The target is a DUF262 domain-containing protein from a Spirochaetota bacterium, or possibly one domain of it. Its site is a largely helical surface, bordered by loop and strand residues, and the binder is a nanobody.

Target sequence: MSQNKQLNRIKWKYVQKVNIPTNVKNFLWDEDTVAPLEKLILRVLQYGNFDQIKYIYSTYPEETTDIINRYSDIRRGVKFWIVYWNKLHGHKYH

Starting nanobody: QVQLQESGGGLVQPGGSLRLSCAASGTTLSDNNNGWYRQAPGKERELVASIRIRGVTLRAESVEGRFTISRDNVKNTLYLQMNSLKPEDTAMYYCRDSDTNSWGQGTQVTVSS

This is the structural model for those sequences.
């Protein structure tokens, strides 16, 4: 909750702006149509349901993995699913 | 079994251009995330450009405006068009299919006067 200003001040590793997918747009309330990639992934990991997280992971598997290793406040169940999907290789996409 | 075969590397002068190719078998590149990575001597391997599912492309800031990744789904081949080459682009370039965690053997790019 109190992290919204801190996220806007954080120096992003993945700075390229990407289009915000419609199914997660409500998590990027402070952006218009694009967001820095790292911010997009963080918001989806924080607020998304399983299908939304799987959607983002399938597009950005390496970046999602790096992010869960750098942020200590990612929900533990989400971390376990990302690790599990990495082990499976060839995790399906949509 | 997945096989990735890079080609198109070589020696080129600064300001020159090269086009790298990566022919794939055993996987369908258009179903997967794929990309080009490079490794210079004494440095870690780094992402250069990738083409993701859903039509997303990413690229390193150092190559922005100079390199273009593309994919030919009929030929199952990934490309990297490299323009305005600089000495700091000198590296071994590797093709990767992220979904199968498969790598090619690499093609050397050397930019020198």

Numbering runs sequentially along each chain, without an antibody scheme. All structures and changes in binding are computed, and none has been checked by measurement. Each trial modifies the template, the best design so far.

The first trial puts arginine in place of the binder's Ile53 and threonine in place of Arg54, and predicted binding suffers badly. In the template, these CDR2 residues work side by side: Ile53 rests on the target's Ser58 and Thr59, while Arg54 hydrogen-bonds to both and to Tyr55. The variant cannot be placed reliably, and either mutation could be responsible.

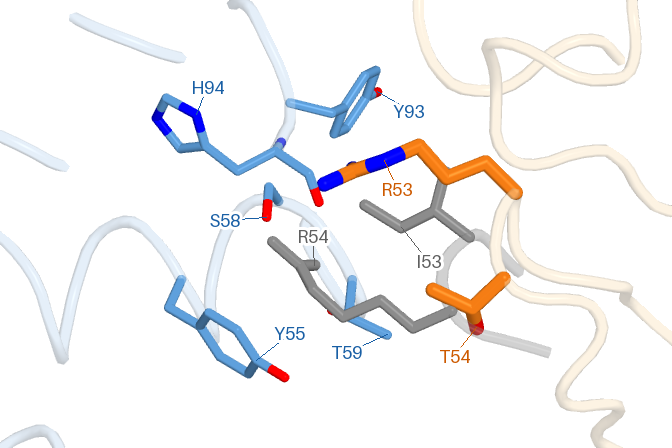
Arg53 and Thr54 (orange) overlay the old side chains (gray) near the target's Tyr55, Ser58 and Thr59 (blue). Each close-up shows one of several predicted models, with close polar atoms joined by dashes; the text goes by what most predictions agree on, which may be fewer bonds.

If methionine is engineered in place of the binder's Asp31, the target is expected to find it a far looser partner. No dependable pose emerges. This CDR1 aspartate makes no lasting contact with the target, so the contacts do not explain the loss.

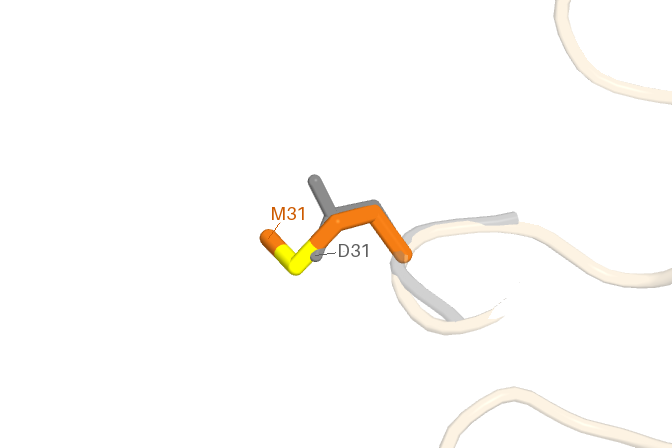
Met31 is overlaid on the template, with no target residue close enough to draw.

Versus the template, a binder with arginine in place of Ile53 and isoleucine in place of Val56 is predicted to be much weaker. Val56 normally lies against the target's Tyr60, but the variant's placement is uncertain. Arg53 recurs here, suggesting that a long, charged chain may not suit this packing position.

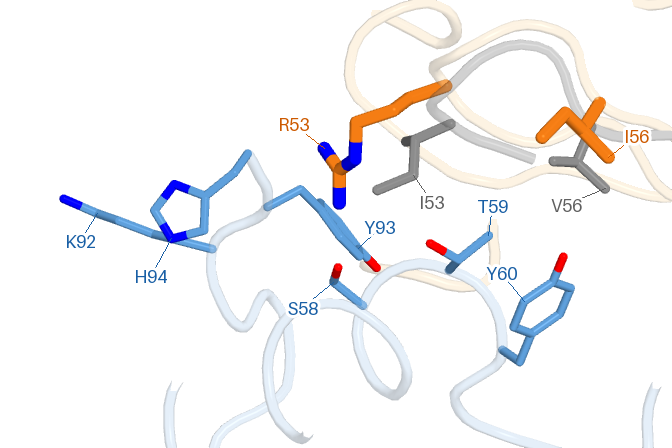
Arg53 and Ile56 are overlaid near the target's Ser58, Thr59 and Tyr60.

With tyrosine in place of Arg52 in CDR2, the nanobody is modelled as a far weaker binder, with no convincing pose. Arg52 forms a salt bridge with the target's Glu63, lies against Thr59 and hydrogen-bonds to its backbone. A neutral, rigid ring presumably cannot supply that combination of charge and reach.

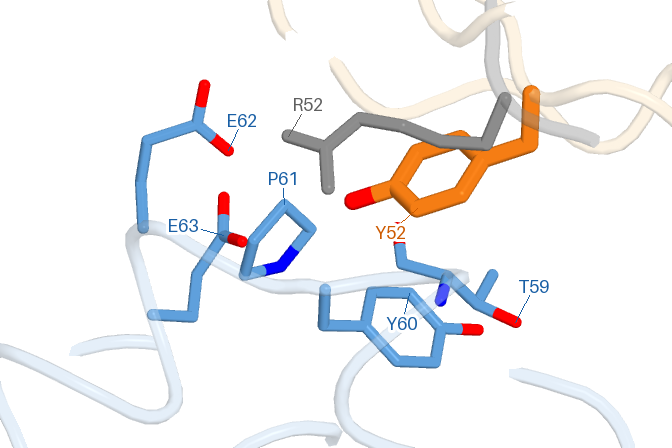
Tyr52 is overlaid near the target's Thr59, Glu62 and Glu63.

Introduce glycine in place of the binder's Asp31 and threonine in place of Arg54, and what you get is a steep decline in predicted binding. Gly31 likewise makes no lasting contact. Thr54 touches the target's Tyr55 and hydrogen-bonds to Thr59, but arginine's bonds to Tyr55 and Ser58 disappear. Neighboring CDR2 contacts with the target's Thr59, Tyr60 and Gln16 also go, suggesting that the whole loop sits less snugly.

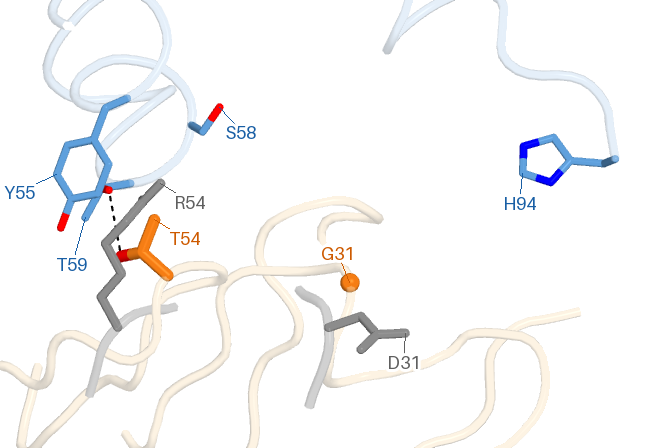
The Gly31 and Thr54 variant is shown with the target's Tyr55, Ser58 and Thr59.

With tyrosine in place of the binder's Leu58 and valine in place of Arg96, predicted binding falls sharply and no trustworthy pose remains. The pair disturbs separate interactions: Leu58 in CDR2 nestles against the target's Leu37 and Tyr60, while Arg96 in CDR3 forms a salt bridge with Glu62 that valine cannot make.

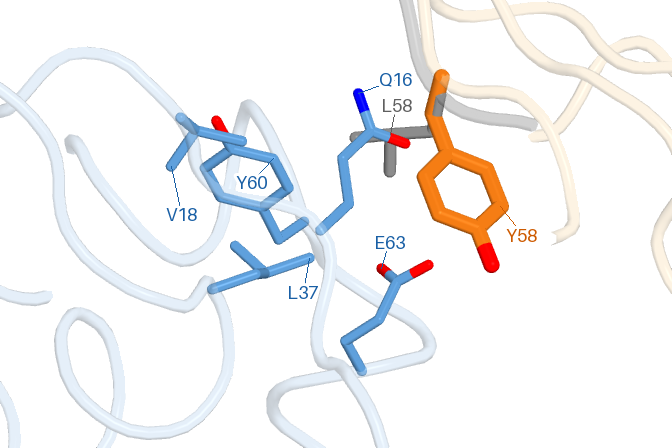
Tyr58 is overlaid near the target's Leu37 and Tyr60.

If phenylalanine alone goes in place of the binder's Leu58, the target is expected to find it a much looser partner. Again the pose is unresolved. Phenylalanine is hydrophobic too, so the surface at the target's Leu37 and Tyr60 probably selects for leucine's size and branched shape.

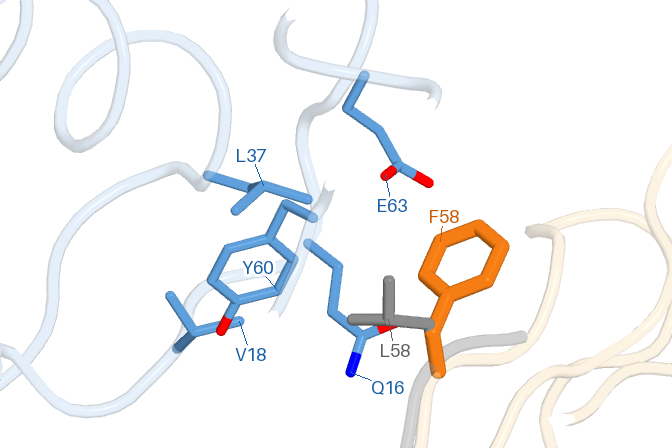
Phe58 is overlaid near the target's Val18, Leu37 and Tyr60.

Versus the template, a variant with threonine in place of Ile53 and aspartate in place of Arg54 is probably the weaker binder in the model. Neither short, polar residue holds on to the target, and the nanobody shifts. Its Arg52 loses the salt bridge to Glu63. New contacts, including its Tyr37 with the target's Glu62 and its Glu46 with the target's Lys13, apparently do not compensate.

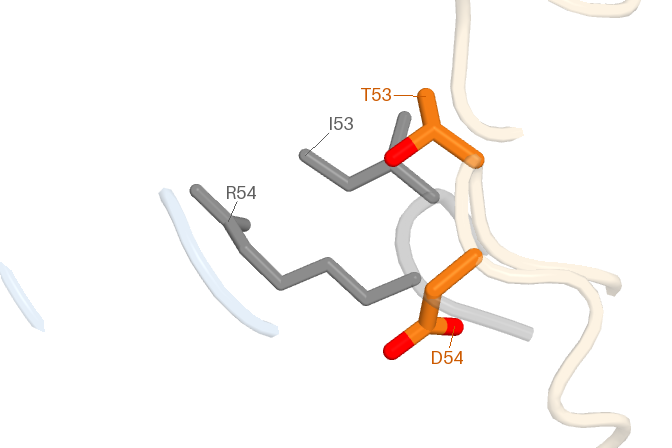
Thr53 and Asp54 are shown with the old binder laid onto the new pose and no target residue close enough to draw.

With serine in place of Arg54 and glutamine in place of Asn101, the nanobody is a much weaker predicted binder and cannot be positioned with confidence. Asn101 in CDR3 only grazes the target's His89. The likelier cause is serine's short reach toward the target's Tyr55, though the mutations are not separated.

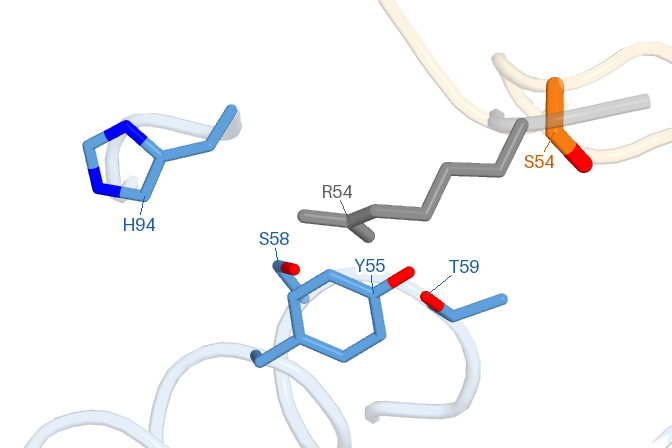
Ser54 is overlaid near the target's Tyr55, Ser58 and Thr59.

Introduce leucine in place of Ser98 in CDR3, and what you get is an improvement in predicted binding. Serine's hydrogen bond to the target's Glu62 is lost, and leucine makes no persistent contact. However, the binder's framework Tyr37 now hydrogen-bonds to Glu62, so the benefit may be indirect, with the carboxylate finding a better partner. Leu98 is carried forward into the template.

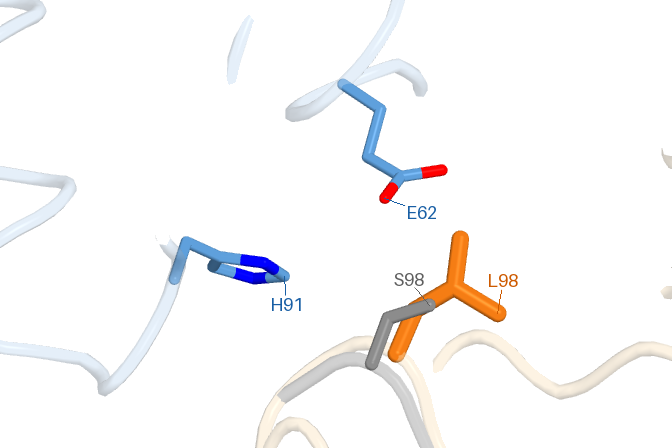
Leu98 is shown with the target's Glu62 and His91.

With tyrosine in place of the binder's Ile53 and threonine in place of Asn101, predicted binding suffers heavily, and no clear arrangement is found. Asn101 merely brushes the target's Gly90 in this template. Suspicion therefore falls on the aromatic ring, which may fit the target's Ser58 and Thr59 less well than isoleucine does.

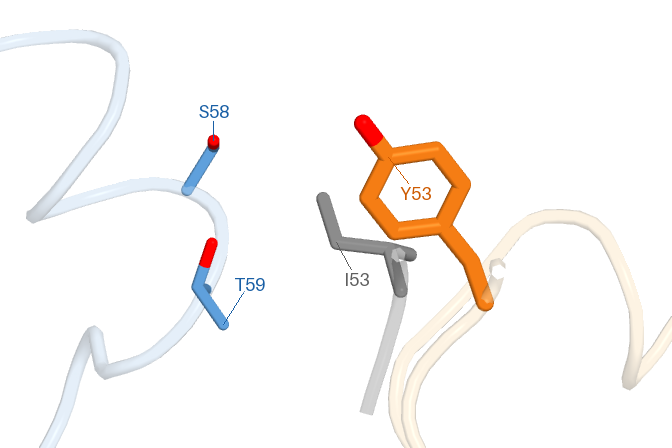
Tyr53 is overlaid near the target's Ser58 and Thr59.

If asparagine is engineered in place of Arg59 in CDR2, the target is expected to find it a far looser partner, without a settled pose. Arg59 hydrogen-bonds to the target's Gln16 through its own backbone, which asparagine retains, so that contact leaves the result unexplained.

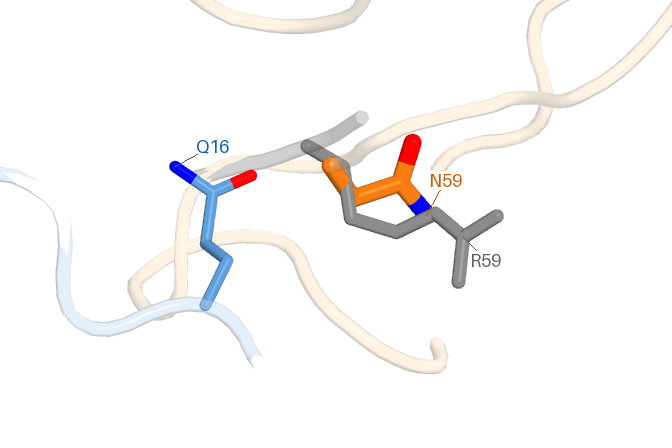
Asn59 is overlaid near the target's Gln16.

Versus the template, a binder with phenylalanine in place of both Arg96 and Asp99 is predicted to be far weaker. Its placement is unreliable. Asp99 only skims the target around Pro61 and His89, whereas replacing Arg96 removes the charge that pairs with Glu62, a plausible cause.

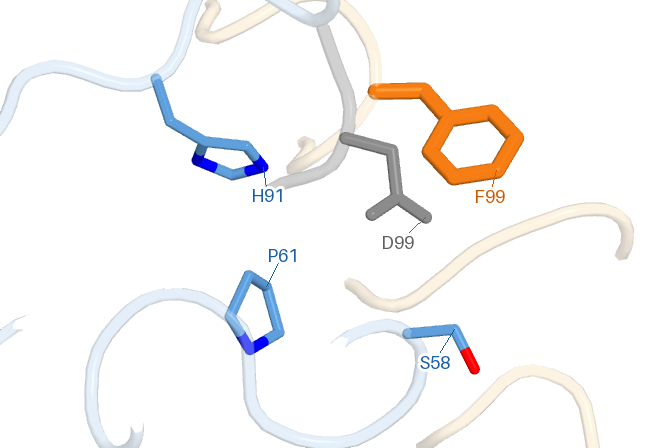
Phe99 is overlaid near the target's Ser58, Pro61 and His91.

With alanine in place of Leu58 and lysine in place of Arg96, the nanobody is modelled as a much weaker binder, again without a credible pose. Alanine probably leaves a gap against the target's Leu37 and Tyr60. Lysine keeps the positive charge facing Glu62, but this pairing cannot tell us whether that would suffice.

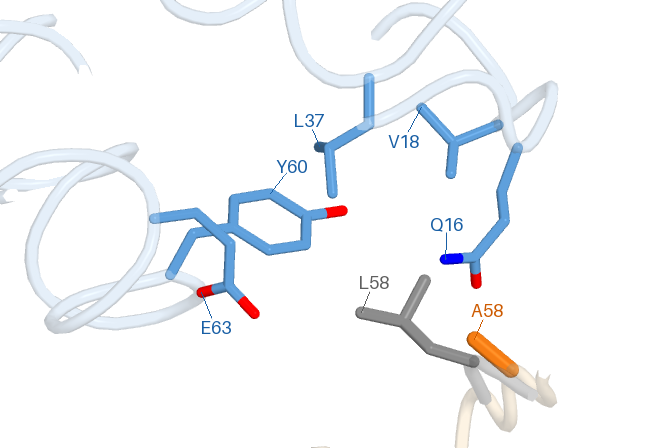
Ala58 is overlaid near the target's Leu37 and Tyr60.

Introduce leucine in place of the binder's Ile53 and histidine in place of Arg54, and what you get is stronger predicted binding. Leu53 still rests on the target's Ser58, though no longer on Thr59. His54 stays against Tyr55 and hydrogen-bonds to Thr59, giving up arginine's bonds to Ser58 and the Tyr55 backbone. The binder's Arg59 also loses its bond to Gln16.

The contacts alone do not explain this gain. Perhaps leucine preserves the aliphatic packing while histidine offers a flat, polar face with less flexibility than arginine. Both mutations enter the template, and neither can take sole credit.

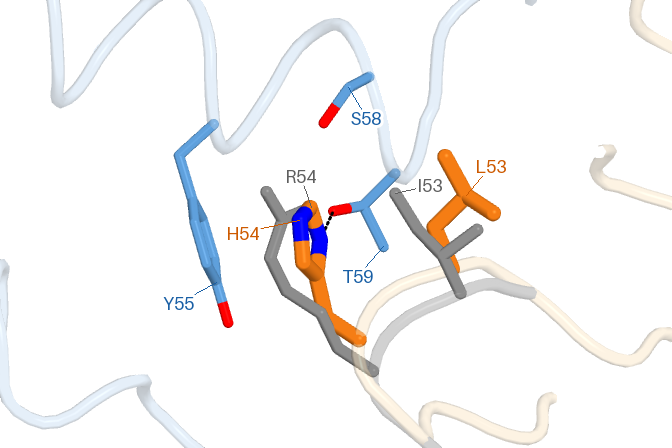
Leu53 and His54 are shown with the target's Tyr55, Ser58 and Thr59.

With aspartate in place of the binder's Asn33 and glutamate in place of Asp99, predicted binding drops steeply and the pose becomes uncertain. Asp99 has only glancing contacts, but Asn33 in CDR1 hydrogen-bonds to the backbone of the target's Ser58. If that bond relies on the amide as donor, a carboxylate could not replace it.

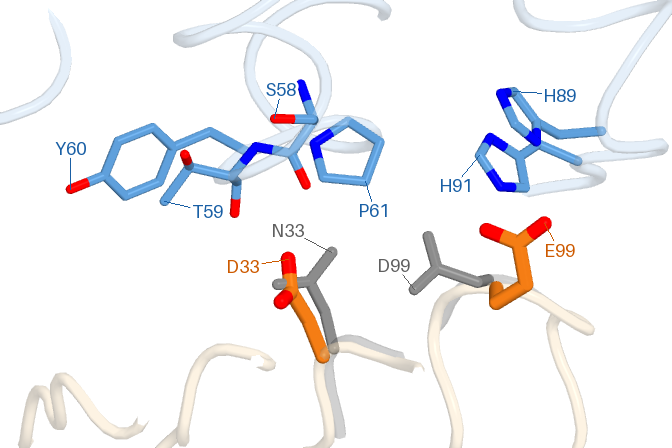
Asp33 and Glu99 are overlaid near the target's Ser58, Pro61 and His89.

If glycine goes in place of the binder's Leu58, the target is expected to find it a much looser partner, with no reliable pose. No side chain remains to cover the target's Leu37 and Tyr60. Since both larger and smaller replacements fare poorly, a close fit seems to matter.

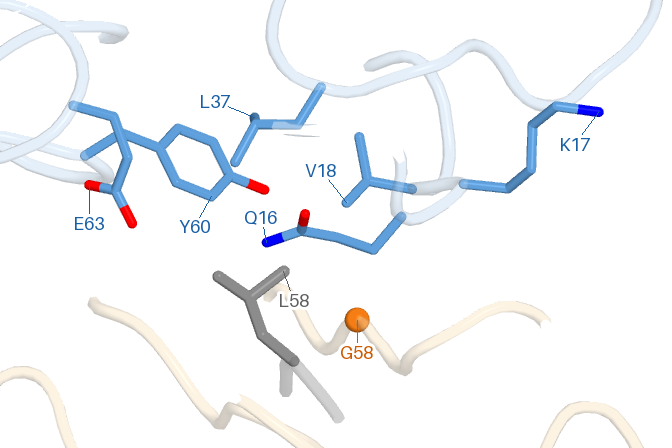
Gly58 is shown with the target's Val18, Leu37 and Tyr60.

The best design overall carries Leu53, His54 and Leu98. It is predicted to bind better than the starting nanobody, and its interface is modelled with confidence.

Final sequence: QVQLQESGGGLVQPGGSLRLSCAASGTTLSDNNNGWYRQAPGKERELVASIRLHGVTLRAESVEGRFTISRDNVKNTLYLQMNSLKPEDTAMYYCRDLDTNSWGQGTQVTVSS

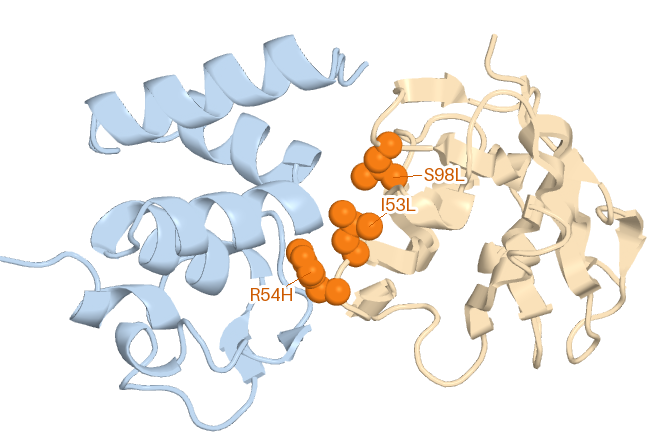
The final complex shows the target in pale blue, the binder in pale orange and the changed side chains as orange spheres.

The predictions favor a binder whose CDR2 closely fits the target's stretch from Tyr55 to Glu63. Single mutations argue most clearly for keeping the binder's Arg52, paired with Glu63, and Leu58, against Leu37 and Tyr60. Paired mutations suggest a branched aliphatic residue at binder position 53, beside Ser58, and histidine or arginine at 54, reaching Tyr55 and Thr59. The favored design also keeps Val56 against the target's Tyr60 and Asn33 bonded to the Ser58 backbone. It meets Glu62 with Arg96 and Tyr37, and prefers leucine to serine at 98.

In the binder, the predictions discourage aromatic rings at 52, 53 and 58, arginine or threonine at 53, short polar residues at 54 and tiny ones at 58. They also caution against replacing Asp31 or Arg59, whose importance is not apparent from their contacts.